Biochemist: Which surface of thioredoxin does this 71-residue minibinder cover? Here are the sequences.

Target: MAIVKATDQSFSAETSEGVVLADFWAPWCGPCKMIAPVLEELDQEMGDKLKIVKIDVDENQETAGKYGVMSIPTLLVLKDGEVVETSVGFKPKEALQELVNKHL

Starting binder: SRRERMRRLRRRLYEVARRRFEENDPEFLRENPDYDIDEHVDAFTRFIFSYAVREKGDDEAEEFLEELLNQ

Predicted starting complex, target first:
């Protein structure tokens, strides 16, 4: 399943069903760039069990505030549209996989 | 005044956001000592502050920012 790029207009719809890992990032964010390859590995390993959504907060200025995101990188695990986990800062693949697995 | 309170909230938001970044990515900062933390935090703070003012209006922006700062 390809990683989805969301916008302020599409984020709610893209995260509304199933287990979703949502990545809040920006091009100027150094540690956010380290997460990109981790997400590619998770996407390949988890298949249809996990949908990964990325939103650039520099281009989409409303969603971070709406979800109370006070730092980037921040990743949210959503289950059927509800935030069930929050991960702040860089985390390795195994840490993110553990958070997601709690809600499968 | 409201203007003074909002300027104080913006400074507090910056301070909290900086502290959280430093607490959450200490290894990145150690490995990248020339990384411009102030620019990083300032860019993020401007987005949150601008969202609060633009979407909530003056009176509700203060409440929104206070709630964020208490997370």

Structural biologist: It covers the target's active-site region around W28, C29, G30 and P31, the loops around M70 and F90, and the helix bearing Q61 and G65. All the structures and binding effects we discuss are computed, and none is measured.

Biochemist: What does F21V do? Binder F21, in helix 1, rests against target P31.

Structural biologist: Predicted binding is about the same, so the starting design remains the current lead. Valine has no steady contact with the target, and binder F64 also loses touch with target G65. The ring's contact with the proline seems dispensable.

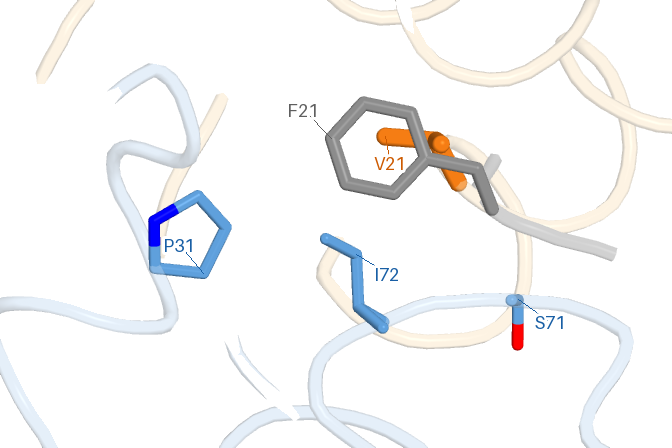
F21V near target P31, S71 and I72, with the old side chain gray, the new one orange and target residues blue. In every panel, a dashed line is a polar contact in that particular model; only those that persist from model to model count as bonds in the text.

Biochemist: In helix 3, binder H40 lies against target W28 and C29. How does H40Q fare?

Structural biologist: It scores below the current lead. The mutant cannot be placed reliably on the target, so its contacts are unknown. Perhaps the flat histidine ring fits beside the tryptophan in a way that flexible glutamine cannot.

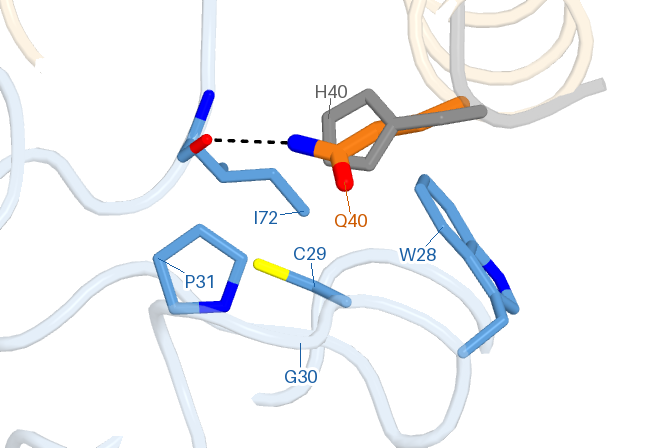
H40Q with target W28, C29, G30, P31 and I72.

Biochemist: And Y35E? This binder loop tyrosine touches target G30 and hydrogen-bonds to the backbone of target W28 and G30.

Structural biologist: Predicted binding is weaker, and no dependable pose emerges. Glutamate is shorter and charged, so it probably cannot reproduce the tyrosine's packing or its backbone bonds.

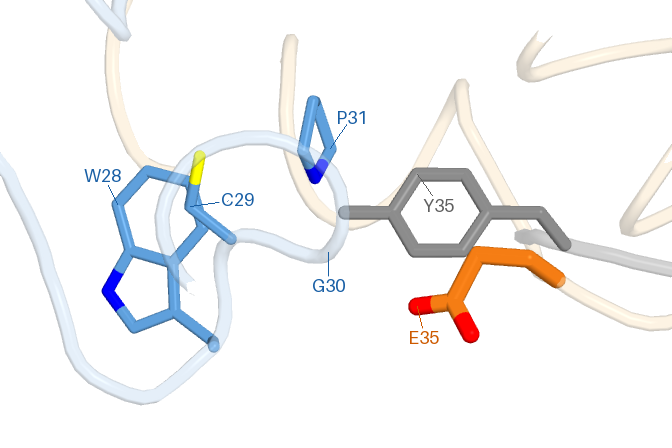
Y35E laid onto the earlier design's pose, with target W28, C29, G30 and P31.

Biochemist: What about E15D, at a helix 1 position of the binder with no steady target contact?

Structural biologist: The prediction is essentially unchanged. Aspartate doesn't engage the target either, and shortening a side chain outside the interface while keeping its charge presumably disturbs little.

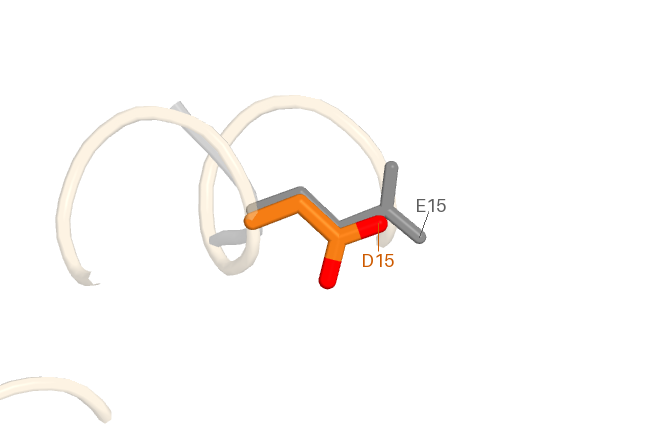
E15D, with no target residue close enough to be drawn.

Biochemist: Binder D25, in a loop, touches target P31 and G89 and hydrogen-bonds to the backbone of target F90. What happens with D25N?

Structural biologist: It brings a predicted gain and becomes the current lead. Asparagine keeps the bond to target F90 and the contact with P31, though not G89. Binder L13, F64 and L68 lose their contacts with target M70, G65 and G68, respectively, so the contacts don't explain the gain. A neutral amide may be cheaper to bury against this backbone than a carboxylate, which holds water tightly.

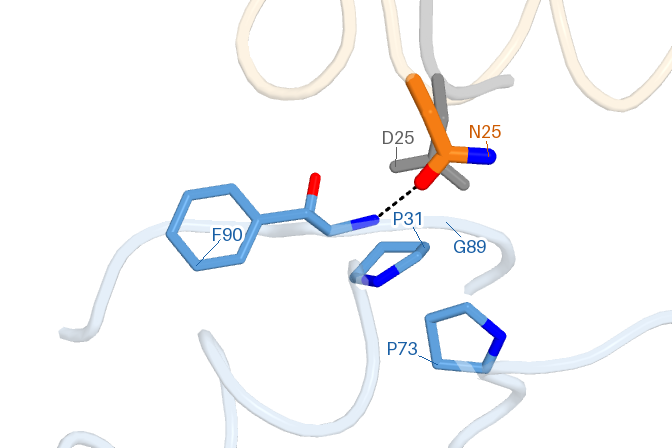
D25N with target P31, P73, G89 and F90.

Biochemist: In this lead, binder Y35 touches target G30 and bonds to its backbone. What does Y35R give?

Structural biologist: A large predicted loss, with the binder's placement left uncertain. Arginine has reach and can donate hydrogen bonds, but its charge and flexibility may suit this uncharged patch poorly.

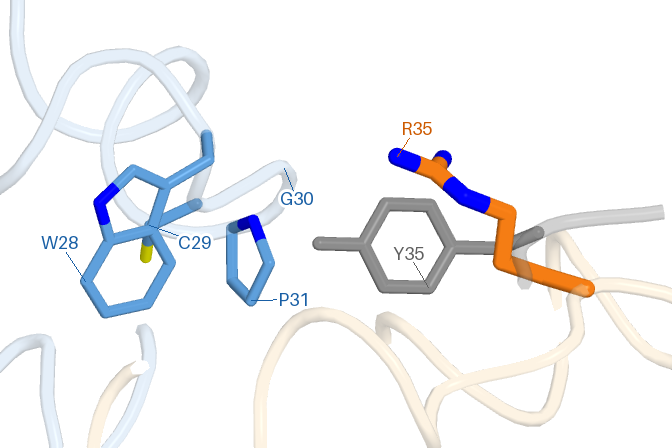
Y35R beside target W28, C29, G30 and P31.

Biochemist: And Y35T, putting a different hydroxyl-bearing residue opposite target G30?

Structural biologist: That mutant scores below the current lead and has no trustworthy pose. Threonine holds its hydroxyl close to the main chain, probably too far back to reach the target.

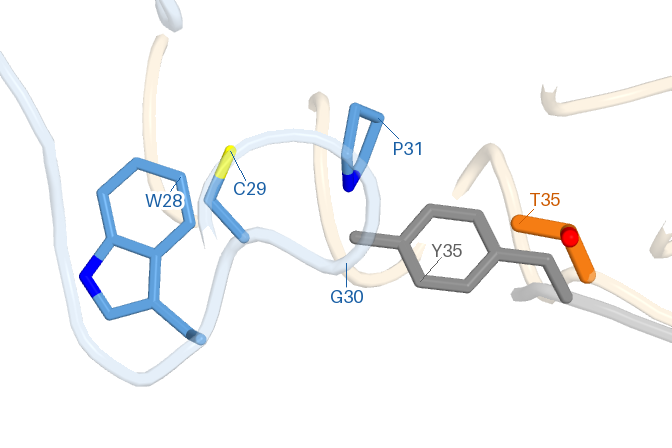
Y35T beside target W28, C29, G30 and P31.

Biochemist: The binder's C-terminal Q71 leans on target M70. How does Q71W do?

Structural biologist: Binding is predicted to be weaker. The modelled arrangement is too uncertain to show why. Tryptophan often pairs well with methionine, but this chain end may favor something smaller and more polar.

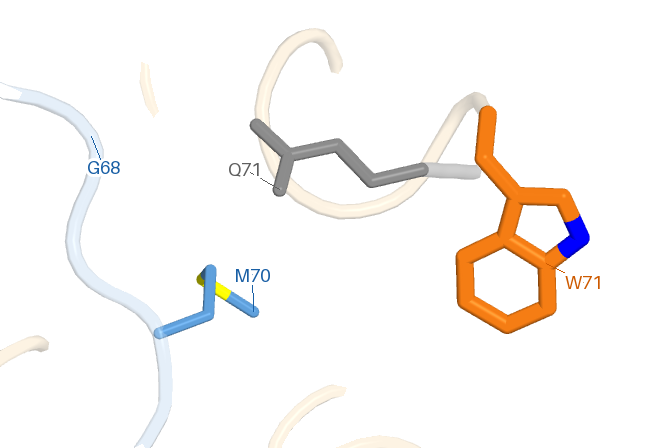
Q71W with target G68 and M70.

Biochemist: What about Y35F, which keeps the ring that meets target G30 and removes the hydroxyl?

Structural biologist: It is a predicted loss, without a well-defined complex. Since only the hydroxyl differs, this replacement suggests that the hydrogen bond to the target backbone matters and the ring alone is not enough.

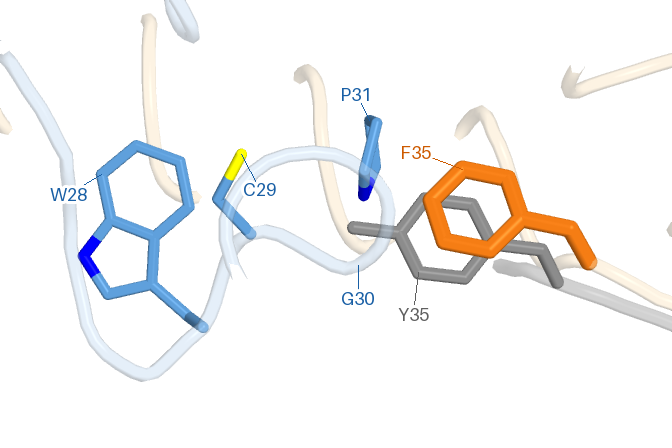
Y35F beside target W28, C29, G30 and P31.

Biochemist: Binder A43, in helix 3, touches target W28. What comes of A43K?

Structural biologist: Predicted binding is stronger, and the current lead now carries D25N+A43K. Lysine still lies against target W28. Elsewhere, binder H40 gains a hydrogen bond to the backbone of target I72, while binder L13 and F44 pick up target M70 and V69, respectively. Lysine's long hydrocarbon stem may cover more of the indole than a methyl group can, and its charge could interact favorably with the ring face.

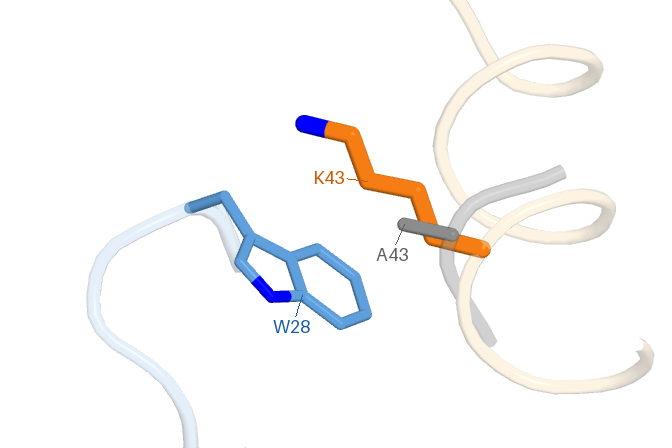
A43K with target W28.

Biochemist: And N25K? Binder N25 currently touches target P31 and bonds to the backbone of target F90.

Structural biologist: This one scores far below the current lead, and its position on the target is unresolved. Aspartate and asparagine both make that backbone bond. Lysine probably overshoots it, and its side chain cannot accept a hydrogen bond.

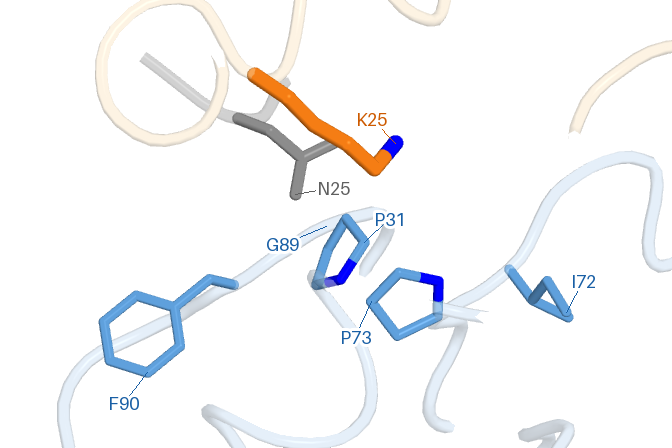
N25K with target P31, I72, P73, G89 and F90.

Biochemist: Binder R20, in helix 1, only grazes target M70. What is the effect of R20W?

Structural biologist: The mutant scores about level with the current lead, so arginine stays. Tryptophan spreads over target M70, S71 and V88, while binder H40 loses its bond to target I72. The changes may offset each other, or packing here may be worth little.

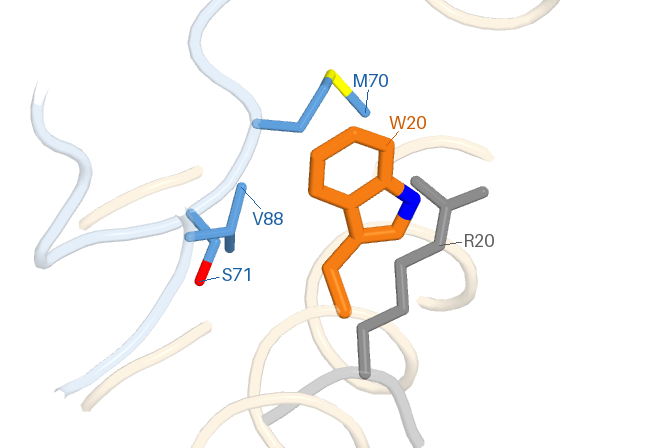
R20W with target M70, S71 and V88.

Biochemist: One helical turn away, binder V16 contacts target M70. How about V16F?

Structural biologist: Predicted binding weakens. Phenylalanine makes no lasting target contact, and binder F64 loses its contact with target G65. The ring is probably too bulky for the space valine fills beside the methionine.

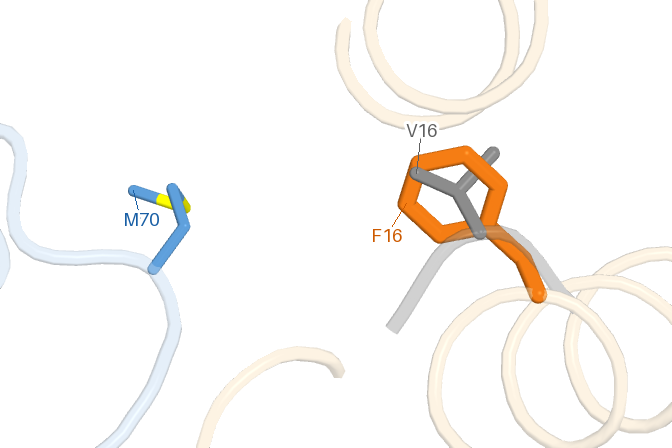
V16F with target M70.

Biochemist: Binder Y35 now touches target G30 and P31, still bonding to the G30 backbone. What does Y35S do?

Structural biologist: It gives a predicted loss. Serine has no steady hold on the target, and binder H40 trades its hydrogen bond to target I72 for simple packing. As with threonine, the hydroxyl seems to need the ring to carry it into place.

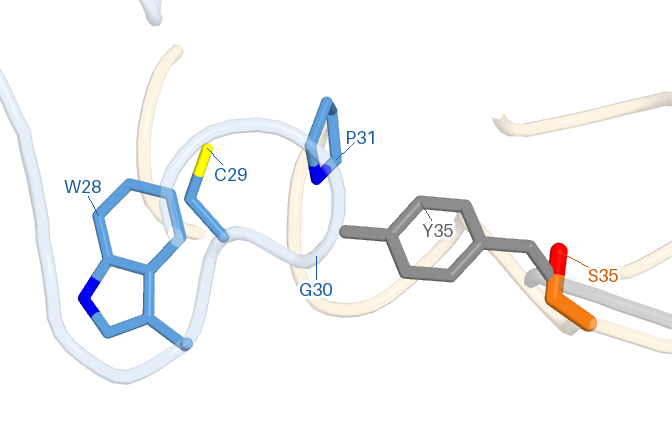
Y35S beside target W28, C29, G30 and P31.

Biochemist: In helix 3, binder F47 sits against target Q61 and A64. How does F47A fare?

Structural biologist: Predicted binding is much stronger, making D25N+A43K+F47A the current lead. Alanine only brushes target D58 and Q61, but binder I48 and Y51 both gain contact with Q61. Binder H40 loses its bond to target I72, and binder F44 and Y51 give up target V69 and G65, respectively. My inference is that the phenyl ring crowds the target helix, and removing it lets its neighbors settle more comfortably.

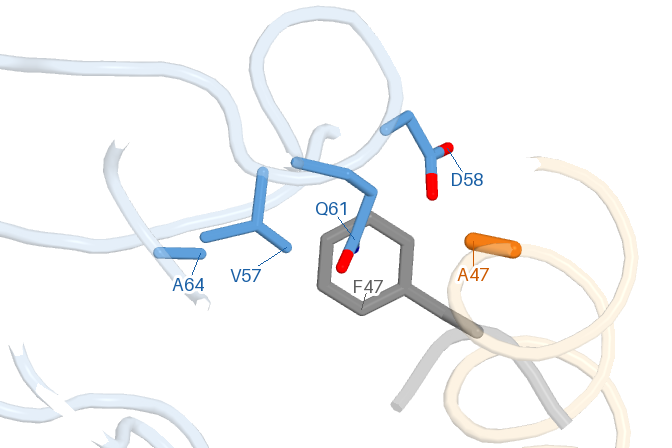
F47A with target V57, D58, Q61 and A64.

Biochemist: Binder N24, in helix 1, meets target V88. What follows from N24Q?

Structural biologist: A large predicted loss. Glutamine keeps the V88 contact and adds a hydrogen bond to target S71, and binder R20 settles against target M70. However, binder N25 loses the contact it has with target G89 in the current lead. The extra methylene may displace that loop, though the contacts hardly account for so large an effect.

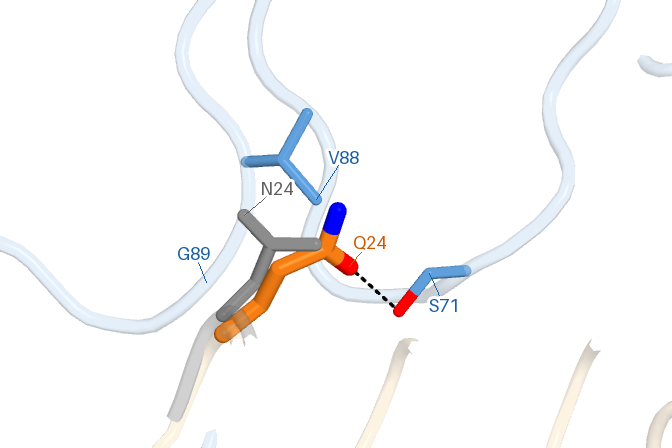
N24Q with target S71, V88 and G89.

Biochemist: And S50N? Binder S50 is in helix 3, with no consistent target partner.

Structural biologist: Predicted binding holds steady, and the lead is unchanged. Asparagine finds no partner either, which probably explains why this polar swap matters so little.

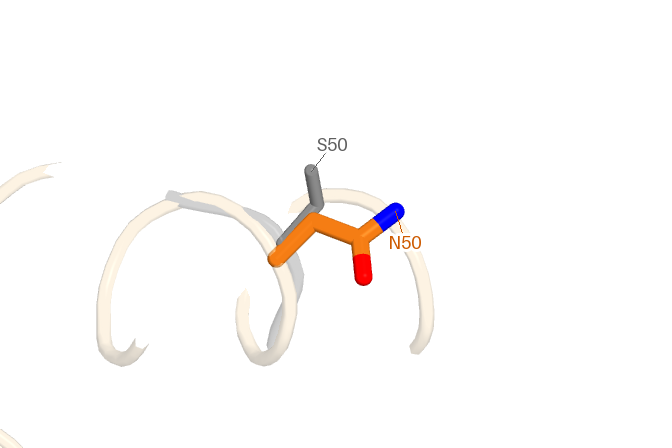
S50N, with no target residue near enough to be drawn.

Biochemist: Binder R20 now makes glancing contact with target M70 and S71. What about R20I?

Structural biologist: It scores about the same as the current lead and isn't carried forward. Isoleucine sits more firmly on both residues, while binder I48 loses target Q61. As with tryptophan, added packing here brings no net predicted benefit.

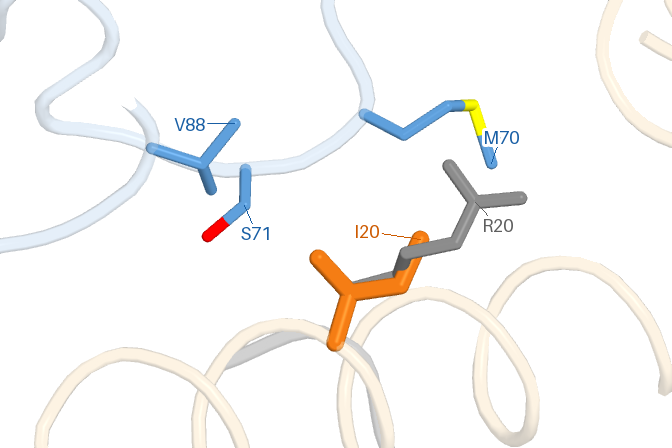
R20I with target M70, S71 and V88.

Biochemist: Which design comes out best overall?

Structural biologist: The one carrying D25N+A43K+F47A. Its predicted binding is far stronger than the starting design's, and its interface is modelled with confidence.

Final binder: SRRERMRRLRRRLYEVARRRFEENNPEFLRENPDYDIDEHVDKFTRAIFSYAVREKGDDEAEEFLEELLNQ

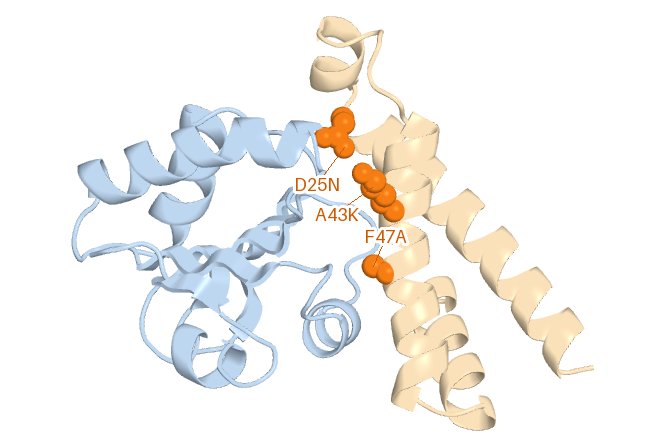
The whole final complex, with the target pale blue, the binder pale orange and the side chains changed by D25N+A43K+F47A as orange spheres.

Biochemist: So what does this target want from a binder?

Structural biologist: The predictions favor uncharged side chains of just the length to bond with its exposed backbone. Binder N25 reaches target F90 and does better than aspartate and far better than lysine. Binder Y35 reaches target G30, apparently needing both ring and hydroxyl, since glutamate, arginine, threonine, phenylalanine and serine all score below it.

Around target W28, they favor histidine over glutamine at binder position 40 and lysine over alanine at 43. Facing the target helix, they favor a small residue at binder position 47, with binder I48 and Y51 meeting target Q61. Binder F44 spans target W28 and M70 through I72, and binder F28 covers target G30, P31 and M34, although no mutant tests either ring.

They argue against enlarging binder V16 or Q71 to aromatics near target M70, and against lengthening binder N24 beside target V88. Binder positions 15, 20, 21 and 50 tolerate the replacements tried. Extra contacts alone are a poor guide here: the predictions favor keeping the backbone bonds from binder positions 25 and 35 and sizing the other side chains to the space available.